Researcher: A glutamate on a loop between helices sits in the middle of this site on the bacterial S23 ribosomal protein.

The target is: MLYKKILVWGKSHQLTLEVYKLTKLFPKEELFGIVSQIRRASSSVPANIVEGNSRGTVKEYKQFLIQARGSLTETVYFLELSKDLGYIETNDFERLYNLATEVGKMLNSLII

The starting antibody Fv is: VH: QVQLVQSGAEVKKPGASVKVSCKASGYTDTVAWYHWVRQAPGQGLEWMGRINLKYGVTKYAPRLQDRVTMTRDTSTSTVYMELSSLRSEDTAVYYCARKDQKTDRLYWGQGTTVTVSS VL: DVVMTQSPLSLPVTLGQPASISCKSSQSLLVANGKSLLHWFQQRPGQSPRRLIYKASNRDSGVPDRFSGSGSGTDFTLKISRVEAEDVGVYYCMQSFLTPYTFGQGTRLEIK

Predicted complex (target, then binder):
């Protein structure tokens, strides 16, 4: 359990850092569009994990993990949108999608 | 169907710049990424960077990022690679390659020889 | 940078015999659904490179079925079941998992 909590936070943080790196290369007109939205969604994943860990009950913990999973789903949507628009190359999308899938599996395991 | 034709061979002195073009002909209305790859004489392949034709989004190899600039002209389906502050080590054949994002098909230009000598 | 290491670097082969080329990456290239972002290229003398295999095991269009790729993660193999005279050239593996994309050193295939 504790090892999985550290690991899911670490991988979600890695995903967030990768999103920040990729979006630096996006067209400037997206700064307050997709860039803002995907950075918010991706960073909300580890933030909700940390918040859930600070709570005193299992019920509260799982509620924050469910919020993290929602933010992860939103992050994946914006990654796919960015790929389809041509802002990120397909290989970058597949790498980040794989990382997001790993985070999703870990969140699901912890929510059950 | 898609053919990539690159500009001709160039001879340059150290410290100069070179700009190589890569023009696509044929069906070109898909989202595509162009890559530049170079090969020094007797050496392997080195990826230099990529550019998206539609939006001009670029990514450069860190080793070259201070000297390389990639641009495009969507109206002519042409991409350009400019390498500045040339050194003898930049002597190579420079290839462009187009990857169609939807089909994943990959097309290569014929290569452009750039010789840097004093 | 991801380091790609090929072996052997020189591969003399008798016509009609099999050939095998190894490629190892300094980190995993694995993405979702068992795919790895590893590709094989052939460069015949005096020609531009040609992609043979993409994502470890998929033959590109027009590539003869005597070429096959296998492996996952960090260890990959290109096999030629029966070498023909037209197969003379240099073979490169390349990873597209992280920029900068990187190639192996190349394997020179020659007919004995």
């Amino acid at each position: 359990m504790l090892y999985k909590k550290i690991l899911v936070w670490g991988k979600s943080h890695q995903l967030t850092l990768e999103v920040y790196k990729l979006t630096k290369l996006f067209p400037k007109e997206e700064l307050f569009g997709i860039v803002s939205q995907i950075r918010r969604a991706s960073s909300s994943v580890p933030a909700n994990i940390v918040e859930g860990n600070s709570r005193g009950t299992v019920k509260e913990y799982k509620q924050f993990l469910i919020q993290a999973r929602g933010s992860l789903t939103e992050t994946v949507y914006f990654l796919e949108l960015s790929k389809d628009l041509g802002y990120i190359e397909t290989n970058d999308f597949e790498r980040l999608y794989n990382l997001a899938t790993e985070v999703g599996k870990m969140l699901n395991s912890l929510i059950i | 169907q898609v053919q990539l034709v690159q500009s001709g061979a160039e001879v340059k002195k150290p410290g100069a710049s070179v700009k190589v073009s890569c023009k696509a002909s044929g069906y070109t209305d898909t989202v595509a990424w162009y890559h530049w790859v170079r090969q020094a004489p007797g050496q392997g392949l080195e990826w230099m960077g990529r550019i998206n034709l539609k939006y001009g989004v670029t990514k450069y190899a860190p080793r070259l990022q201070d000297r390389v600039t990639m641009t495009r002209d969507t109206s002519t389906s042409t991409v350009y690679m400019e390498l500045s502050s040339l050194r003898s080590e930049d002597t190579a054949v420079y290839y462009c390659a187009r990857k169609d994002q939807k089909t994943d098909r990959l097309y290569w230009g014929q290569g452009t020889t750039v010789t840097v000598s004093s | 940078d991801v380091v790609m290491t090929q072996s052997p670097l020189s591969l003399p082969v008798t016509l009609g015999q099999p050939a095998s080329i190894s490629c190892k990456s300094s980190q995993s290239l694995l993405v979702a659904n068992g795919k790895s972002l590893l590709h094989w290229f052939q460069q015949r003398p005096g020609q531009s490179p040609r992609r043979l295999i993409y994502k470890a095991s998929n033959r590109d269009s027009g590539v003869p079925d005597r070429f096959s790729g296998s492996g996952s993660g960090t260890d990959f193999t290109l096999k030629i079941s029966r070498v023909e005279a037209e197969d003379v050239g240099v073979y490169y593996c390349m990873q597209s998992f992280l920029t900068p994309y990187t190639f192996g050193q190349g394997t020179r295939l020659e007919i004995k």

Modeller: That is target E89, with numbering sequential along each chain. All structures and binding effects here are model predictions, not experimental findings.

Researcher: Were the binder to carry heavy-chain Q to N at position 101, in CDR-H3, how would it fare?

Modeller: The glutamine hydrogen-bonds to the backbone of target K83, I88 and T90, and also bonds to and rests against T90's side chain. The mutant is likely on par with the start, which remains our baseline. Asparagine keeps only the K83 bond, suggesting the others add little.

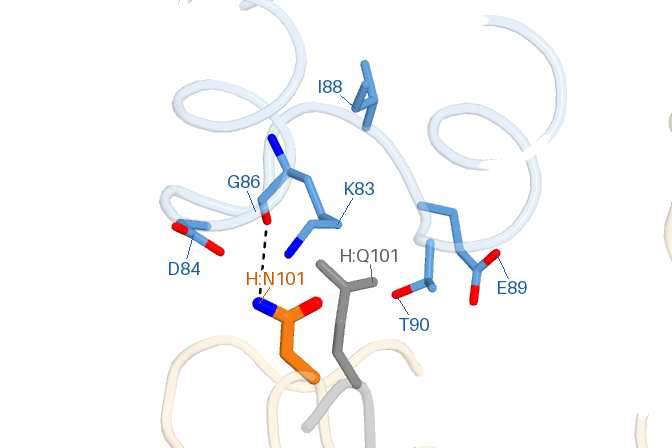
Heavy-chain Q to N at position 101, old side chain gray and new orange, with target residues including K83, I88 and T90 in blue. The close-ups each come from a single predicted structure, whose polar contacts are dashed; the text counts only contacts that most of the models share.

Researcher: Would heavy-chain Y to N at position 55, in CDR-H2, strengthen binding?

Modeller: The tyrosine lies against target Y87. Predicted binding gets stronger, and this becomes the baseline. Asparagine still meets Y87 and adds hydrogen bonds to the backbone of target L85 and G86, which probably suits a small polar group.

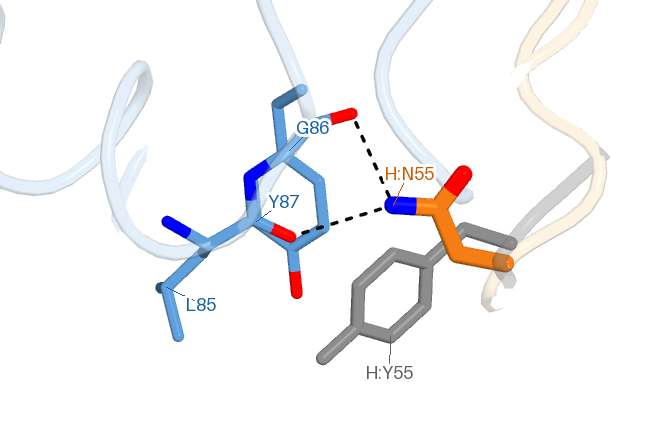
Heavy-chain Y to N at position 55, with target L85, G86 and Y87.

Researcher: Does light-chain L to P at position 37, in CDR-L1, make a stronger partner?

Modeller: The leucine rests on target N91. The prediction is a far weaker partner. Proline makes no steady contact, and light-chain A32 loses its backbone bond to target N98, perhaps because the binder's loop distorts.

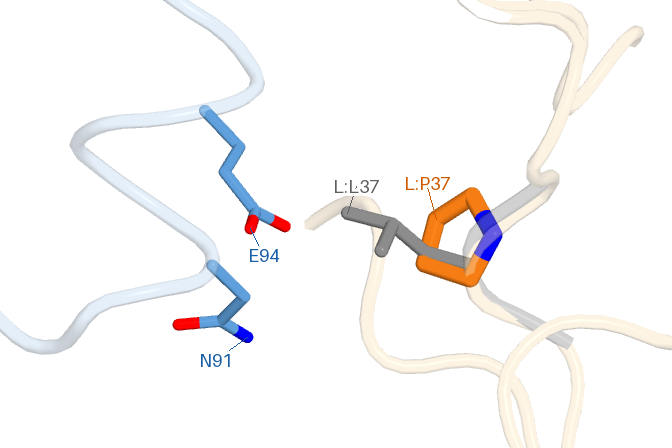
Light-chain L to P at position 37, with target N91 and E94.

Researcher: Where does heavy-chain W to M at position 33, in CDR-H1, land?

Modeller: The tryptophan covers target Y87, I88 and E89. The mutant is predicted far below the baseline. Methionine reaches only E89, and its neighbours' new bonds to that residue apparently cannot replace the broad ring.

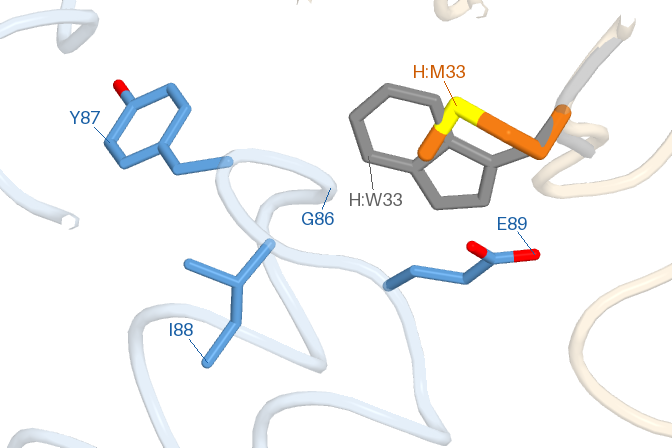
Heavy-chain W to M at position 33, with target Y87, I88 and E89.

Researcher: How would light-chain Y to R at position 101, in CDR-L3, change the interaction?

Modeller: The tyrosine only grazes target E89 and N91. Predicted binding stays about the same, so tyrosine remains. Arginine gains a salt bridge to E89 while heavy-chain K99 loses its own, plausibly an even trade.

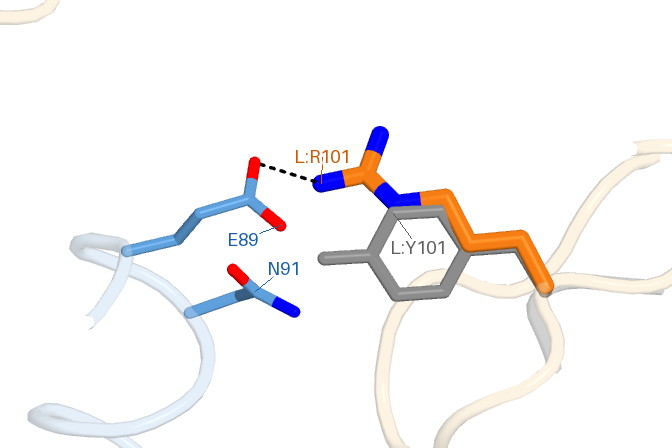
Light-chain Y to R at position 101, with target E89 and N91.

Researcher: How would light-chain L to V at position 37 fare?

Modeller: This again replaces the leucine against target N91, and is predicted to be worse than the baseline. Valine only brushes N91 and E94, and the bond to target N98 again goes. Leucine's reach seems to matter.

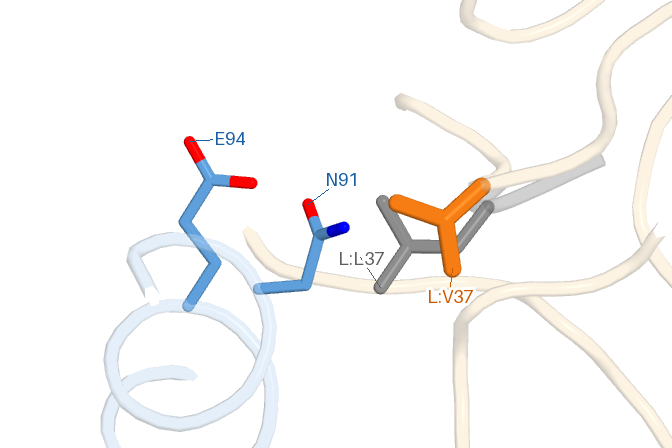
Light-chain L to V at position 37, with target N91 and E94.

Researcher: With light-chain V to E at position 31, in CDR-L1, would binding get stronger?

Modeller: The valine sits against target E94. Binding is expected to weaken greatly. No reliable bound arrangement emerges, so repulsion between the glutamates is only a guess.

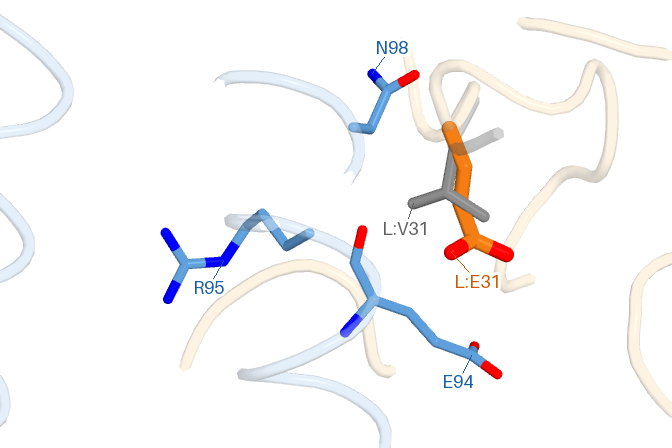
Light-chain V to E at position 31, overlaid on the earlier pose beside target E94, R95 and N98.

Researcher: Does heavy-chain N to E at position 52, in CDR-H2, give a stronger partner?

Modeller: The asparagine touches target G86 and bonds to its backbone. The mutant is a stronger predicted partner and becomes the baseline. Glutamate still touches G86, though it and heavy-chain N55 no longer bond there. The gain may be indirect: heavy-chain V31 and Q101 now lie against target G86 and K83 respectively, and light-chain Y101 bonds to target E89.

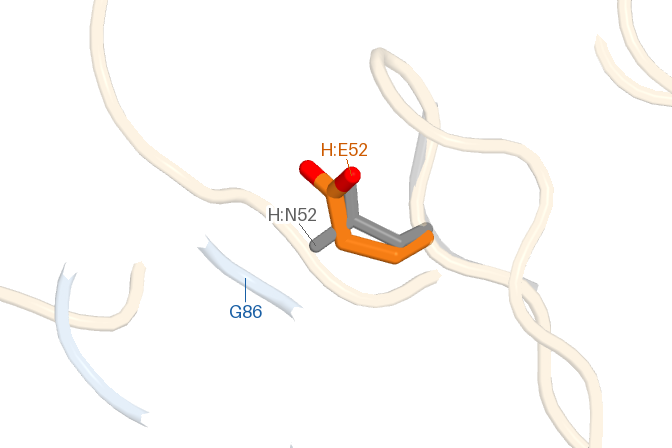
Heavy-chain N to E at position 52, with target G86.

Researcher: Where does heavy-chain N to P at position 55 land?

Modeller: The asparagine bonds to target L85's backbone and touches Y87. The prediction falls below the baseline. Proline contacts target G86 and Y87 but cannot donate a hydrogen bond, a likely cost.

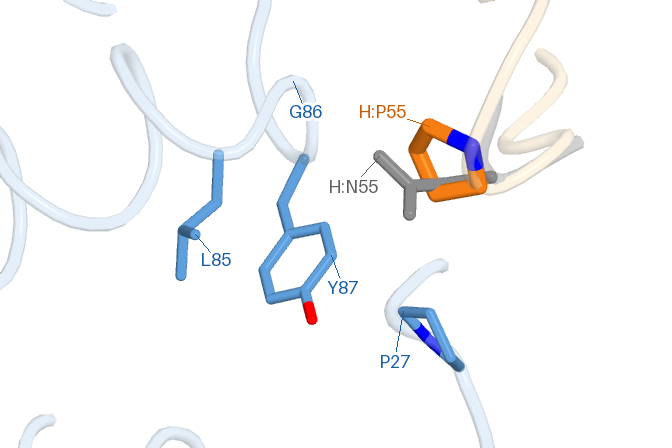
Heavy-chain N to P at position 55, with target L85, G86 and Y87.

Researcher: How would heavy-chain E to D at position 52 change the interaction?

Modeller: The glutamate leans on target G86. The mutation is expected to weaken binding. Aspartate scarcely reaches G86, and the three contacts that arrived with glutamate vanish, suggesting length matters more than charge.

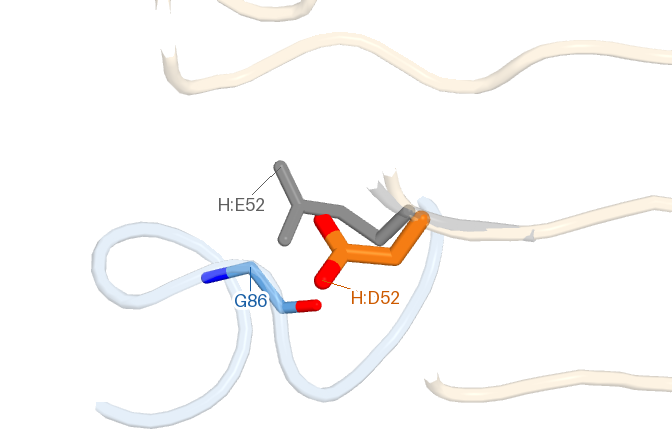
Heavy-chain E to D at position 52, with target G86.

Researcher: How would the binder fare with heavy-chain R to Y at position 50, in CDR-H2?

Modeller: The arginine lies against target E89 and forms a salt bridge with D92. The mutant is predicted to fare worse. Tyrosine keeps the E89 contact and hydrogen-bonds to D92, but its rigid bulk may fit less well.

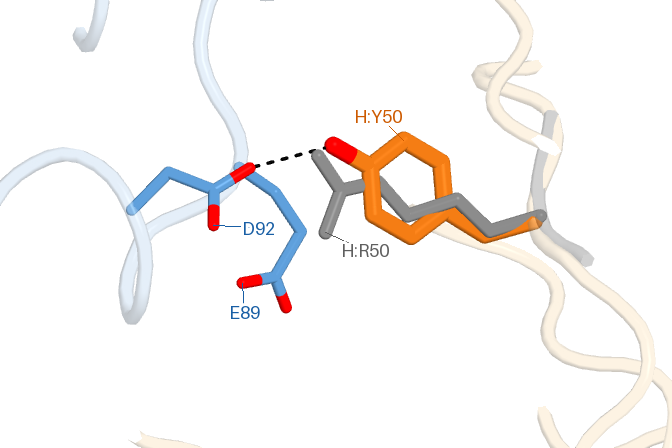
Heavy-chain R to Y at position 50, with target E89 and D92.

Researcher: Would heavy-chain T to P at position 58, in CDR-H2, strengthen binding?

Modeller: The threonine only skims target L25. Modelled binding weakens. Proline is equally peripheral, so the effect is probably indirect: contacts shift elsewhere, with target E89's salt bridge passing from heavy-chain K99 to R50.

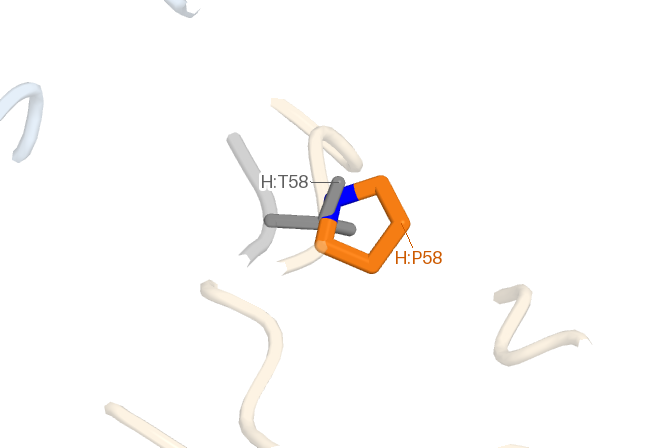
Heavy-chain T to P at position 58, with no target residue close enough to draw.

Researcher: Does light-chain V to H at position 31 make a stronger partner?

Modeller: This is the valine against target E94. The prediction is a far weaker partner, again without a dependable pose. Since glutamate and histidine both do badly, size or polarity seems a likelier cause than charge alone.

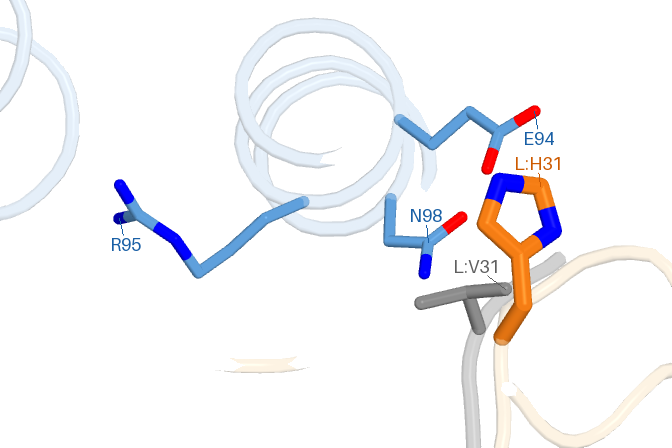
Light-chain V to H at position 31, with target E94, R95 and N98.

Researcher: Where does light-chain S to N at position 96, in CDR-L3, land?

Modeller: The serine touches and hydrogen-bonds to target N91. The mutant is predicted above the baseline and replaces it. Asparagine keeps that contact, bonding through its own backbone. The benefit may lie across the interface, where heavy-chain H35 gains a hydrogen bond and R50 a salt bridge to target E89, and heavy-chain N55 regains its bond to target G86.

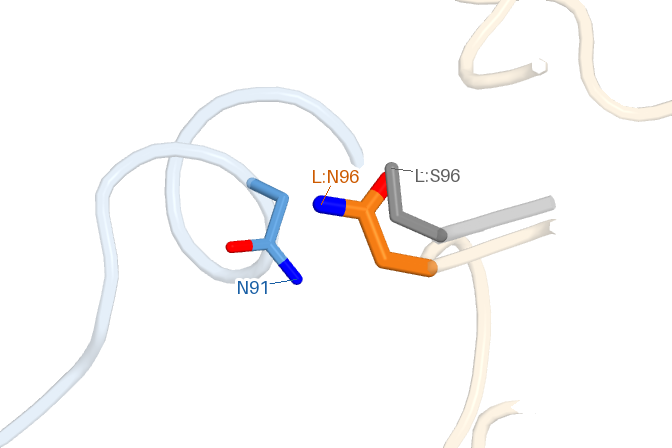
Light-chain S to N at position 96, with target N91.

Researcher: On this baseline, how would heavy-chain R to Y at position 50 change the interaction?

Modeller: The arginine now forms salt bridges with both target E89 and D92. Computed binding weakens. The binder docks differently, with tyrosine against target E94, again suggesting a poor fit in the original spot.

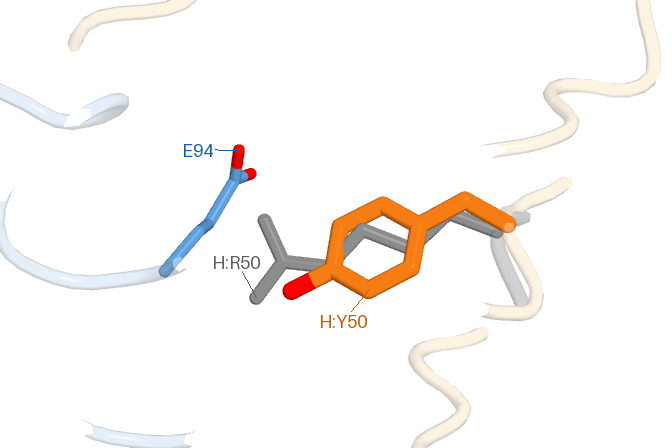
Heavy-chain R to Y at position 50 beside target E94, with the old binder overlaid on the new pose.

Researcher: How would heavy-chain R to H at position 50 fare?

Modeller: The same two salt bridges are at stake. The prediction is on par with the baseline, so arginine stays. Histidine touches and hydrogen-bonds to target E89, so a compact polar partner apparently suffices.

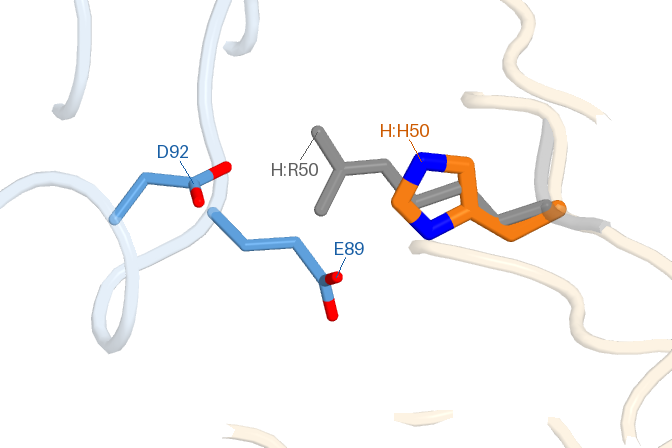
Heavy-chain R to H at position 50, with target E89 and D92.

Researcher: With heavy-chain V to W at position 57, in CDR-H2, would binding get stronger?

Modeller: The valine rests on target P27. Predicted binding weakens sharply. Tryptophan adds contacts with target G86 and Y87 but seems to crowd its neighbours: heavy-chain E52 loses its G86 contact, and heavy-chain N55 both bonds to the target's backbone.

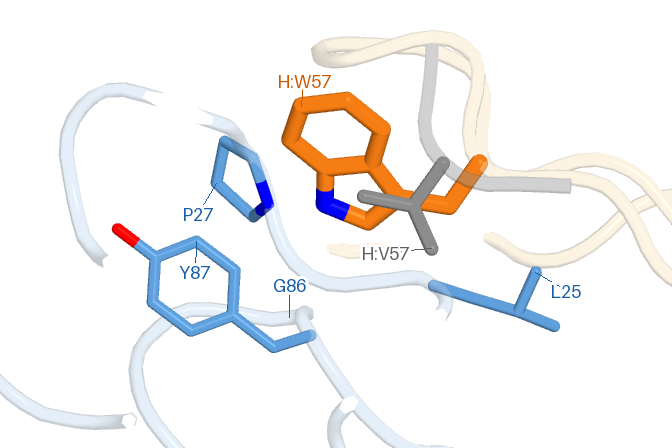
Heavy-chain V to W at position 57, with target P27, G86 and Y87.

Researcher: Which design comes out best?

Modeller: The one combining heavy-chain Y to N at position 55, heavy-chain N to E at position 52 and light-chain S to N at position 96. It is predicted to be far better than the start, with a confidently modelled interface.

Its sequence is: VH: QVQLVQSGAEVKKPGASVKVSCKASGYTDTVAWYHWVRQAPGQGLEWMGRIELKNGVTKYAPRLQDRVTMTRDTSTSTVYMELSSLRSEDTAVYYCARKDQKTDRLYWGQGTTVTVSS VL: DVVMTQSPLSLPVTLGQPASISCKSSQSLLVANGKSLLHWFQQRPGQSPRRLIYKASNRDSGVPDRFSGSGSGTDFTLKISRVEAEDVGVYYCMQNFLTPYTFGQGTRLEIK

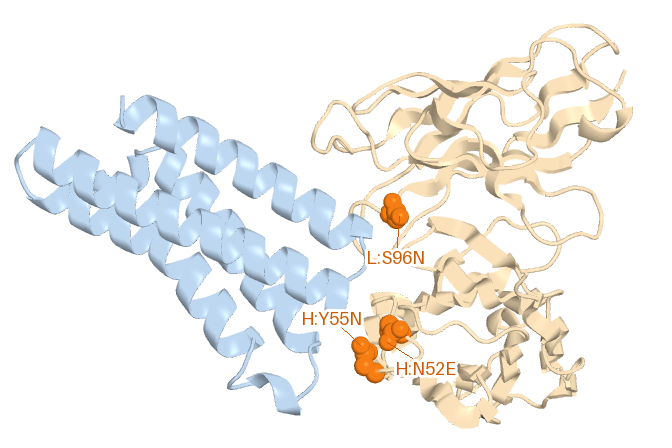
The final complex, target pale blue and binder pale orange, with side chains that differ from the start as orange spheres.

Researcher: What does this target want from a binder?

Modeller: Along target L85 to E89, the predictions favor a heavy chain with a broad ring at 33, glutamate's reach at 52, a small hydrogen-bond donor at 55 and a compact residue at 57. Target E89 sits among polar partners, with arginine or histidine serving about equally at heavy-chain 50. Along the helix from target N91 to N98, they favor a light chain with small, nonpolar valine at 31, leucine at 37 and asparagine at 96.

They disfavor proline at the loop positions tried, shorter side chains at heavy-chain 52 or light-chain 37, large rings at heavy-chain 50 or 57, and larger polar residues at light-chain 31.